# Substitutions in an antibody Fv against a Synechococcus Rap1a domain protein

A lysine on one of the target's helices was the most distinctive residue of this site, with three light-chain loops gathered around it in the starting model. The target was a Rap1a immunity protein domain-containing protein from an unclassified Synechococcus, and the binder was an antibody Fv. All structures and binding effects were computed, not measured.

Target sequence (possibly a single domain): MRNQSIKTLALLGGLLLATTTAKAENPYDPNSYWFGFTAGAGATLCQSVKAGIISKANGVSVFDGIRESFETDPKITEFKDDFLVAFQILKKSPDCNGVIE

Starting Fv: VH: DVQLQESGPSLVKPSQTLSLTCSVTGDSVSSQAWSWIRKFPGNRLEYMGYVSVLGLTVYNPSLKSRISITRDTSKNQYYLDLNSVTTEDTATYYCANFEGDYWGQGTLVTVSA VL: DIVLTQSPATLSVTPGNSVSLSCRASQSVRSNLHWYQQKSHESPRLLIKYASTLVSGIPSRFSGSGSGTDFTLSINSVETEDFGMYFCQQAFEDPHTFGGGTKLEIK

A model of the two together, with the target as the first chain:
Amino acid sequence: MRNQSIKTLALLGGLLLATTTAKAENPYDPNSYWFGFTAGAGATLCQSVKAGIISKANGVSVFDGIRESFETDPKITEFKDDFLVAFQILKKSPDCNGVIE
Amino acid sequence: DVQLQESGPSLVKPSQTLSLTCSVTGDSVSSQAWSWIRKFPGNRLEYMGYVSVLGLTVYNPSLKSRISITRDTSKNQYYLDLNSVTTEDTATYYCANFEGDYWGQGTLVTVSA
Amino acid sequence: DIVLTQSPATLSVTPGNSVSLSCRASQSVRSNLHWYQQKSHESPRLLIKYASTLVSGIPSRFSGSGSGTDFTLSINSVETEDFGMYFCQQAFEDPHTFGGGTKLEIK
Repeated sequence: MRNQSIKTLALLGGLLLATTTAKAENPYDPNSYWFGFTAGAGATLCQSVKAGIISKANGVSVFDGIRESFETDPKITEFKDDFLVAFQILKKSPDCNGVIE
Repeated sequence: DVQLQESGPSLVKPSQTLSLTCSVTGDSVSSQAWSWIRKFPGNRLEYMGYVSVLGLTVYNPSLKSRISITRDTSKNQYYLDLNSVTTEDTATYYCANFEGDYWGQGTLVTVSA
Repeated sequence: DIVLTQSPATLSVTPGNSVSLSCRASQSVRSNLHWYQQKSHESPRLLIKYASTLVSGIPSRFSGSGSGTDFTLSINSVETEDFGMYFCQQAFEDPHTFGGGTKLEIK
């Protein structure tokens, strides 16, 4: 169960929060949501690696799983641009050196 | 600004426990992760392990259950205990922060009968 | 464990000449490769982090390159203060590991 459970949680988070047009109760803008999800998850990974809580190899694996979800999951691929904006911000953070490149 | 200094015995007998202290100044021992590294005769470096910001430890499997790294926030120190030493544990021991920016001066520990 | 192989073991150079030191990893460490200098009776000194980022206070004649498995430390116009041991280190995967070192000595 190396990193598969972590990648599964990221995918499930995306799937569970993808809305349909029939659900007017979703209070969040989908673009802001997926930007915030990526930025928050990435920042948390980078800080966890910096703190010695998880290895860089594991942080890389988890973030790569998030990236792959935006490339391949039909429920969220339309938000790939939001992922890319967050990715560029994370890439510039010194805390993400060696984790998000 | 951050300074590390190793202290402890320079001579330990085989089968005993090697115990070293790293004193940290210029930062809190709880604000970073901290490492122990040793250099054997012949210039071979070995990363022994580290204690994380949350107090979790990661040890080199080569040391198995012989190693313990702990910390004391009230003294601003962290420690190495290496059990059941042999002459092959003779080395210079360094404390360092996890990022590798700051190192102690090193302390030579000789294991000899 | 990720094995780091440094070559050459010893490198003799006349001050003023340039040198390159090699570090090869047994599997990819992406950019997570760091270079240290250690002179006799001193602690290791971090020179380059993340393959190519020069540490503040390190002379600009030092540079690093590479990613994945093949890495190079370059010293342009070696000075007498540069002689000593050079180690690469990966901090990508536990346990962190060091290379065997390259001794830089005066020719």

HC and LC mark the binder's heavy and light chains, and numbering is sequential along each chain. Initially, the LC covered target Lys56, Ala57, Val60, Asn97 and Gly98 and reached Asp64 and Glu101. The HC lay over target Ala51, Gly52 and Ile53. Each design was compared with its parent, the best design up to that point.

## Design 1: LC N32E

LC Asn32 in CDR-L1 lay against target Lys56 and Gly98, hydrogen bonding to the lysine and to the glycine backbone. With glutamate there, predicted binding was far weaker, and the parent stayed. The complex could not be modelled reliably. An acid beside a lysine looks attractive, but glutamate is longer and lacks the amide donor, so it probably broke this network.

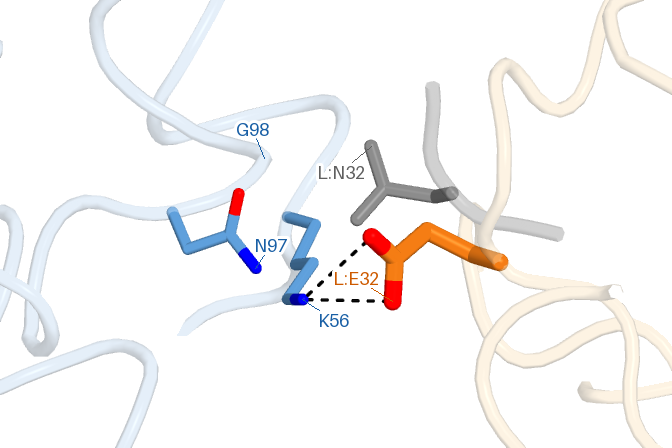
LC N32E near target Lys56, Asn97 and Gly98, with the old side chain gray, the new one orange and target residues blue. The close-ups each come from a single predicted structure, whose polar contacts are dashed; the text goes by what most predictions agree on, which may be fewer bonds.

## Design 2: HC A33L

Leucine replaced HC Ala33, a CDR-H1 residue that grazed target Ala51. The design ranked far worse and was dropped. No dependable binding mode emerged, possibly because there was little room beyond the alanine methyl.

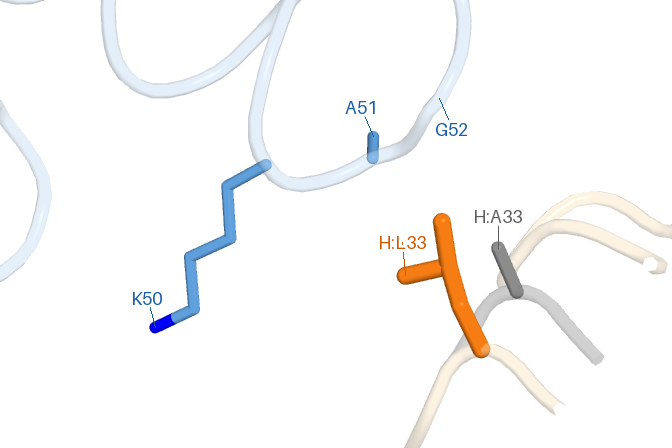
HC A33L beside target Lys50, Ala51 and Gly52.

## Design 3: HC F98L

HC Phe98 in CDR-H3 rested on target Gly52. Leucine was predicted to stabilize the complex, and this design became the parent. The new side chain made only light contact with target Val49, Lys50 and Gly52. Those contacts do not explain the gain, though a smaller hydrophobe may have fitted more easily.

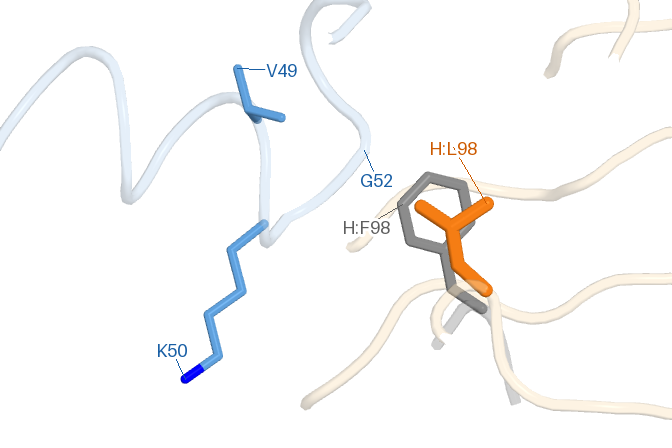
HC F98L with target Val49, Lys50 and Gly52.

## Design 4: HC S30T

HC Ser30 in CDR-H1 had no consistent contact with the target. Threonine left the ranking essentially unchanged and was not kept. It made no lasting contact either, so the added methyl presumably had nothing to engage.

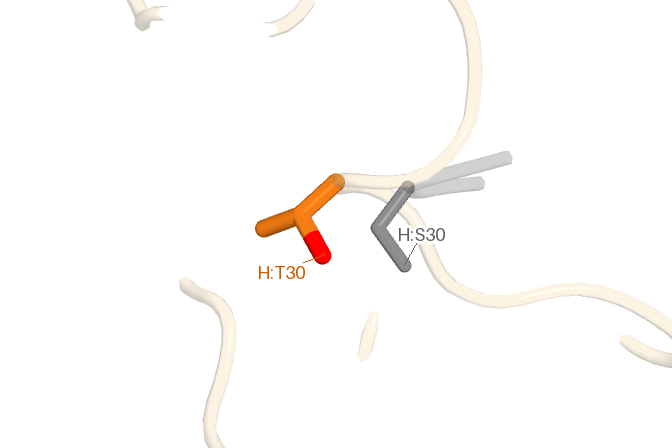
HC S30T, with no target residue near enough to draw.

## Design 5: HC Y50F

In the parent, HC Tyr50 of CDR-H2 leaned on target Gly52. The predicted effect of removing its hydroxyl was neutral, and tyrosine stayed. Phenylalanine covered the same glycine, suggesting that the ring was sufficient.

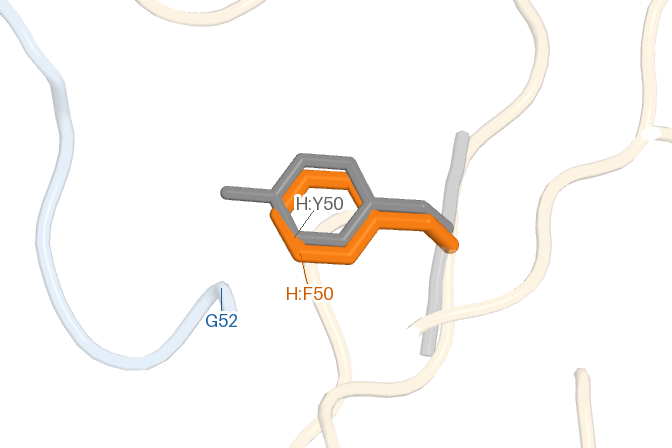
HC Y50F next to target Gly52.

## Design 6: LC R30G

LC Arg30 in CDR-L1 formed a salt bridge with target Asp64. The glycine design ranked about level with the parent and was not adopted. The bridge disappeared, while LC Phe92 gained a backbone hydrogen bond with target Lys56. Either that compensated or the bridge was worth little.

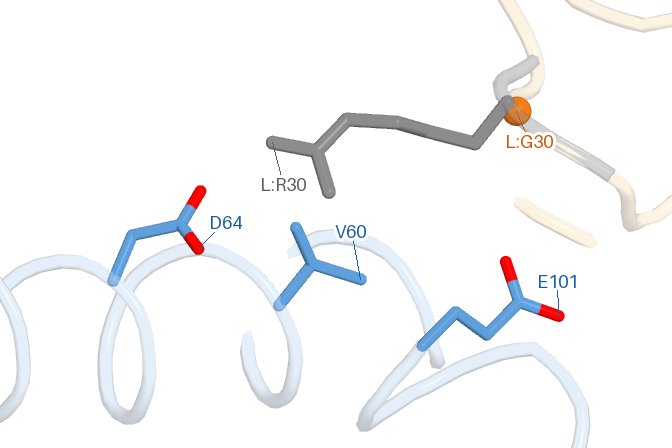
LC R30G with target Val60, Asp64 and Glu101.

## Design 7: LC A91D

LC Ala91 in CDR-L3 only brushed target Lys56. Aspartate gave a better predicted binder and was carried forward. It lay against the lysine and formed a salt bridge with it. The likely benefit was a countercharge supplied without sacrificing the LC Asn32 hydrogen bonds.

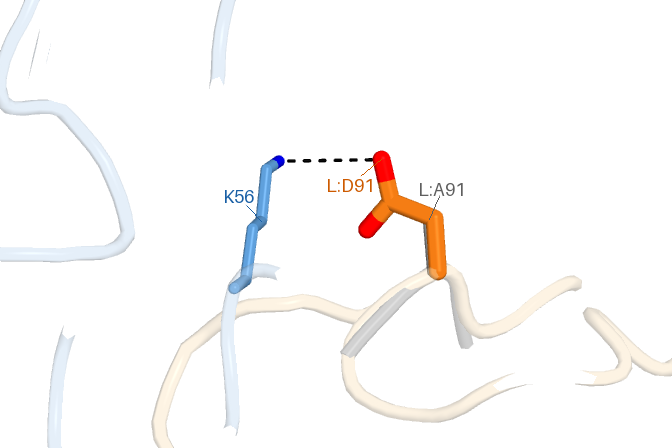
LC A91D beside target Lys56.

## Design 8: LC R30L

In the new parent, LC Arg30 rested against target Val60. Predicted binding was about the same with leucine, so the parent stood. Leucine met the same valine, apparently doing the job of arginine's aliphatic stem.

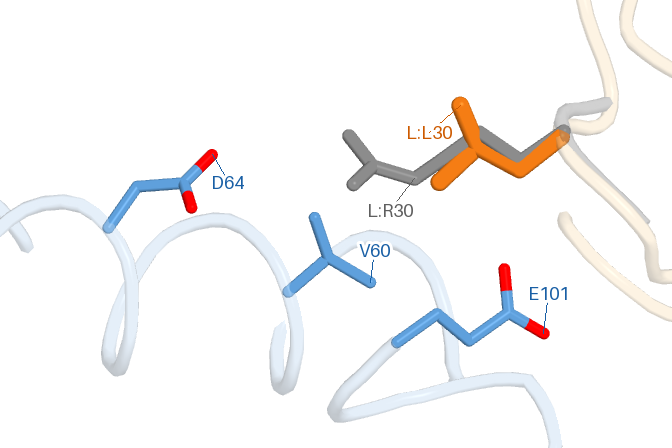
LC R30L near target Val60, Asp64 and Glu101.

## Design 9: LC H34T

Threonine replaced LC His34 of CDR-L1, which just reached target Lys56. The ranking hardly moved, and histidine was retained. Threonine had no persistent target contact, and LC Tyr50 lost both its hydrogen bond to target Lys56 and its contact with Gly98. Those losses seemed tolerable here.

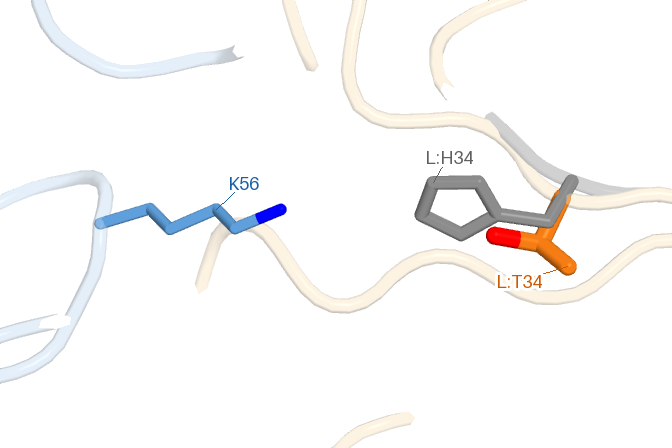
LC H34T with target Lys56.

## Design 10: HC S52M

HC Ser52 in CDR-H2 sat against target Gly52. Methionine was predicted to destabilize the complex greatly and was discarded. The Fv shifted, placing the methionine against target Ile54 and Ser55. HC Val53 moved its backbone hydrogen bond from target Ala51 to Gly52, and HC Tyr50 moved from target Gly52 to Ser55. The longer side chain probably could not fit and pushed the loop out of register.

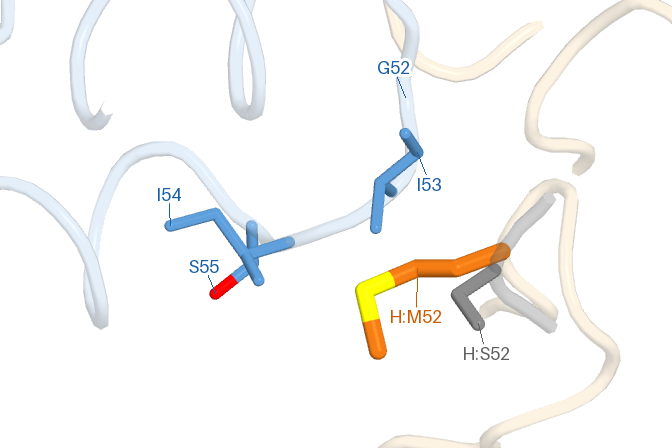
HC S52M with target Gly52, Ile53, Ile54 and Ser55, the parent superimposed on the new pose.

## Design 11: LC Y50R

LC Tyr50 in CDR-L2 hydrogen bonded to target Lys56 and covered Asn97 and Gly98. Arginine made a poorer predicted binder and was rejected. It kept only the Asn97 contact, and LC Asn32 also lost its packing against target Gly98, although HC Ser52 picked up target Ile53. Losing the ring and adding positive charge near the lysine could both have contributed.

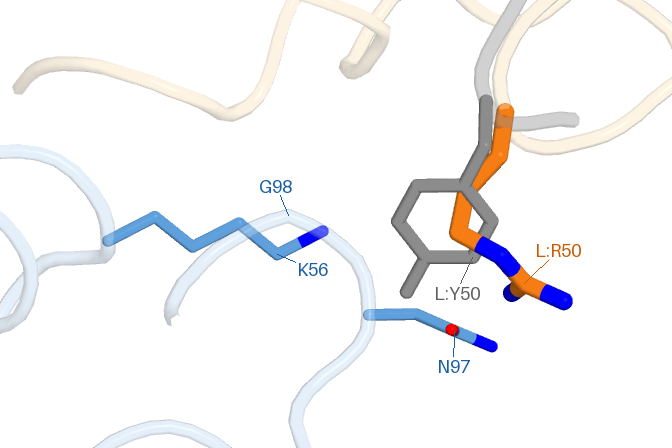
LC Y50R among target Lys56, Asn97 and Gly98.

## Design 12: HC S52K

HC Ser52, in contact with target Gly52, was changed to lysine. The predicted effect was strongly negative, and serine stayed. The Fv could not be placed with confidence. As with methionine, the simplest inference was too little space for a long side chain.

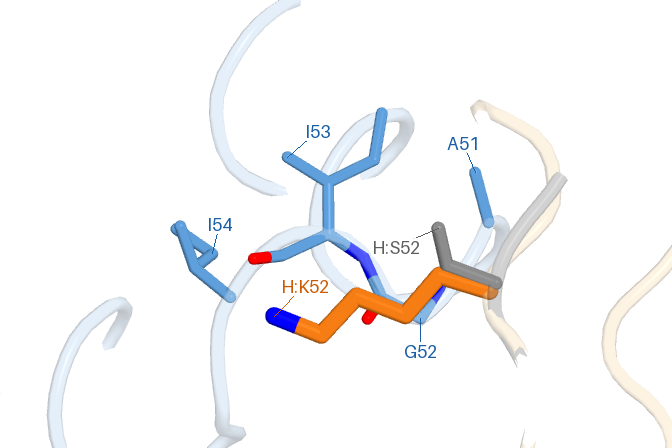
HC S52K overlaid on the parent's pose, with target Ala51, Gly52, Ile53 and Ile54.

## Design 13: HC A33T

HC Ala33 lightly touched target Ala51 and Gly52. With threonine, the design ranked far worse and was set aside. Yet threonine hydrogen bonded to the target Ala51 backbone, and LC Glu93 gained contact with target Ala57. The contacts do not account for the loss, but together with leucine it suggested a tight size limit.

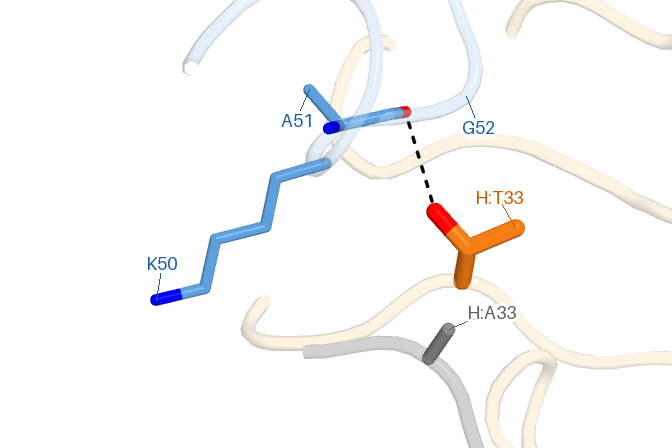
HC A33T near target Lys50, Ala51 and Gly52.

## Design 14: HC A33Y with LC N32R/Y50I/F92S

HC Ala33 bordered target Ala51 and Gly52, while LC Asn32 and LC Tyr50 both engaged target Lys56 and Gly98. LC Phe92 in CDR-L3 lay across target Lys56, Ala57 and Val60, with a backbone hydrogen bond to Ala57. Predicted binding was much weaker after the four substitutions, and none was kept. No reliable complex emerged. Bulk at HC position 33 and a positive charge beside the lysine were plausible causes, but neither was isolated.

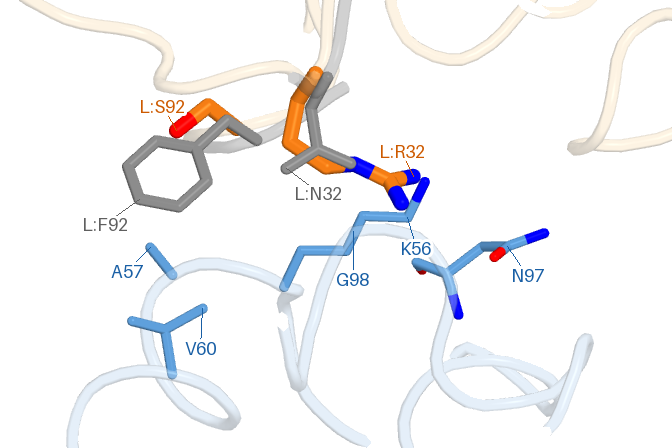
LC N32R/F92S overlaid on the parent's pose, with target Lys56, Ala57, Val60, Asn97 and Gly98.

## Design 15: HC L56D/V58T with LC R30L/Y50F

HC Leu56 and HC Val58 in CDR-H2 had no regular target contacts. LC Arg30 touched target Val60, and LC Tyr50 engaged target Lys56, Asn97 and Gly98. The combination ranked better and became the parent.

Neither new HC residue engaged the target, and LC Leu30 kept the valine contact. LC Phe50 still covered target Asn97 and Gly98, without the hydrogen bond to Lys56. Elsewhere, HC Glu99 in CDR-H3 gained a salt bridge with target Lys50, HC Ser52 reached target Ile53, and LC Phe92 lost target Val60. The new bridge may have helped, but no single substitution can be credited.

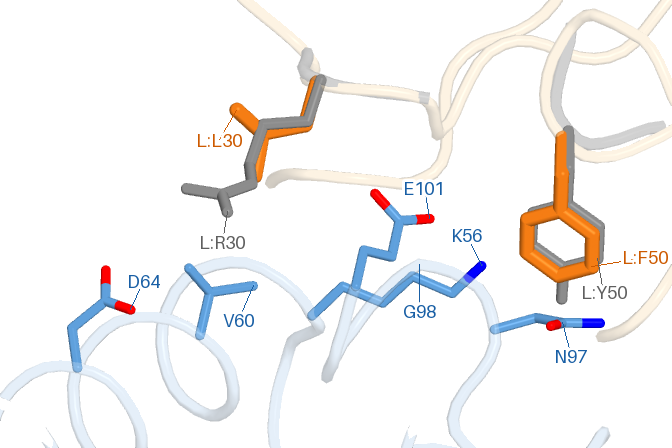
LC R30L/Y50F with target Lys56, Val60, Asp64, Asn97, Gly98 and Glu101.

## Design 16: HC S30T

HC Ser30 still lacked a stable target contact when threonine was tried in this parent. Predicted binding was effectively unchanged, and serine remained. Threonine again found no partner, consistent with a position outside the interface.

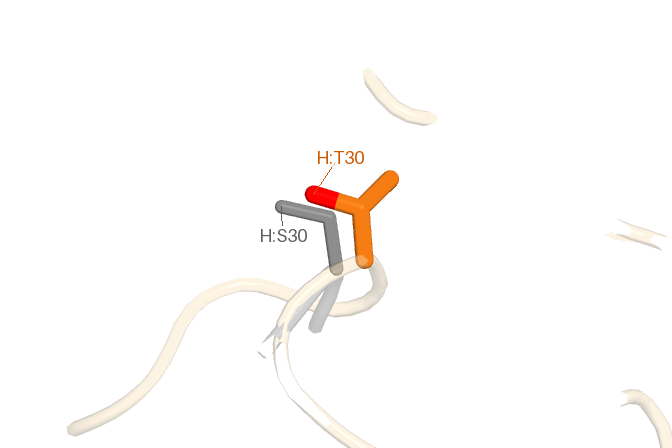
HC S30T, with no target residue within drawing distance.

## Design 17: LC L30R/F50Y/D91G/F92W

LC Leu30 contacted target Val60, and LC Phe50 covered target Asn97 and Gly98. LC Asp91 paired with target Lys56, while LC Phe92 lay over that lysine and Ala57. The design was a far poorer predicted binder and was dropped.

The restored arginine bridged to target Asp64, the tyrosine hydrogen bonded to Lys56, and the tryptophan kept the phenylalanine's contacts and added Val60. Glycine, however, only grazed the lysine. LC Asn32 lost its hydrogen bond to target Lys56 and its packing with Gly98, and HC Glu99 lost its bridge to target Lys50. Removing the aspartate was a likely cause, though tryptophan's bulk could not be excluded.

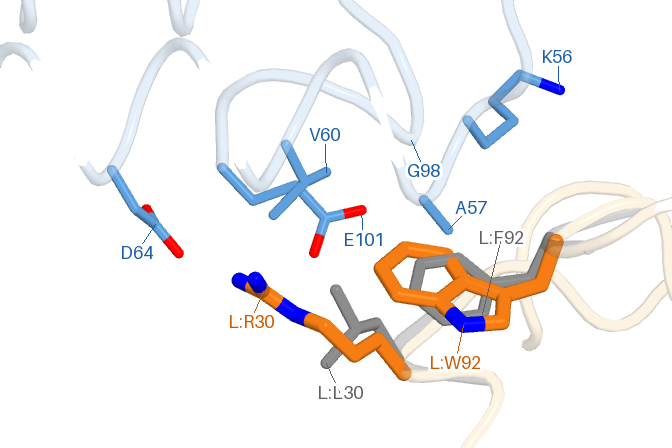
LC L30R/F92W with target Lys56, Ala57, Val60, Asp64, Gly98 and Glu101.

## Design 18: LC E93D

LC Glu93 in CDR-L3 skimmed target Ala57. Shortening it to aspartate had a neutral predicted effect, so the parent was retained. Aspartate made fuller contact with the alanine, which offers no charge to pair with, and this apparently added little.

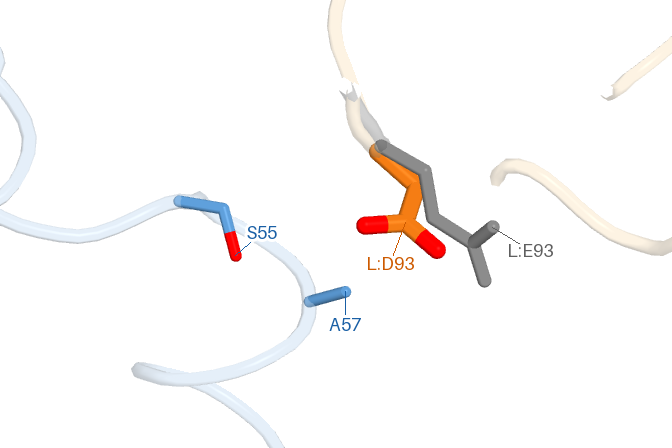
LC E93D beside target Ser55 and Ala57.

## The final design

Design 15 was the best overall, carrying HC L56D/V58T/F98L and LC R30L/Y50F/A91D. It ranked far better than the starting Fv, and its interface was modelled with confidence.

Final Fv: VH: DVQLQESGPSLVKPSQTLSLTCSVTGDSVSSQAWSWIRKFPGNRLEYMGYVSVLGDTTYNPSLKSRISITRDTSKNQYYLDLNSVTTEDTATYYCANLEGDYWGQGTLVTVSA VL: DIVLTQSPATLSVTPGNSVSLSCRASQSVLSNLHWYQQKSHESPRLLIKFASTLVSGIPSRFSGSGSGTDFTLSINSVETEDFGMYFCQQDFEDPHTFGGGTKLEIK

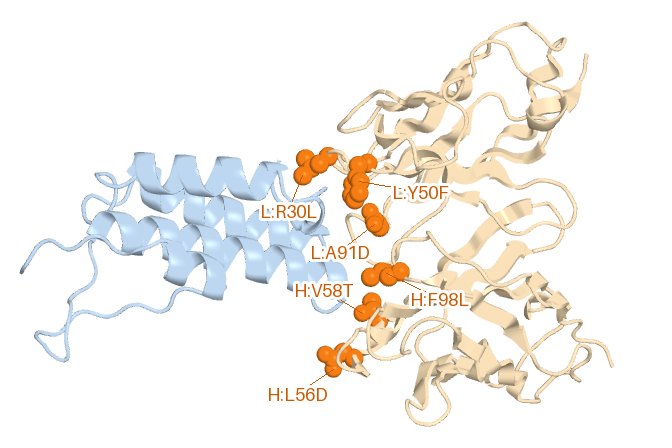
The final complex, with the target pale blue, the binder pale orange and side chains that differ from the start as orange spheres.

## What this target wants from a binder

Around target Lys56, the predictions favored an aspartate at LC 91 for the salt bridge and an asparagine at LC 32 to link the lysine with the target Gly98 backbone. They favored an aromatic ring at LC 50 over target Asn97 and Gly98, with the hydroxyl apparently optional. LC Phe92 supplied packing and a backbone hydrogen bond at target Ala57, though it was never varied alone. Glutamate at LC 32 and arginine at LC 50 were disfavored.

Against target Ala51 to Ile53, the predictions favored small residues, alanine at HC 33 and serine at HC 52, with the HC Val53 backbone bonded to target Ala51. Leucine was preferred to phenylalanine at HC 98. The best model also paired HC Glu99 with target Lys50 and LC Ser31 with target Glu101, although neither was tested by substitution.

HC 30 and LC 30, 34 and 93 tolerated the single substitutions tried, as did HC 50 with its ring kept. The clearest thing to avoid was extra bulk at HC 33 or HC 52, where every larger residue tried gave far weaker predicted binding, even one that added a hydrogen bond.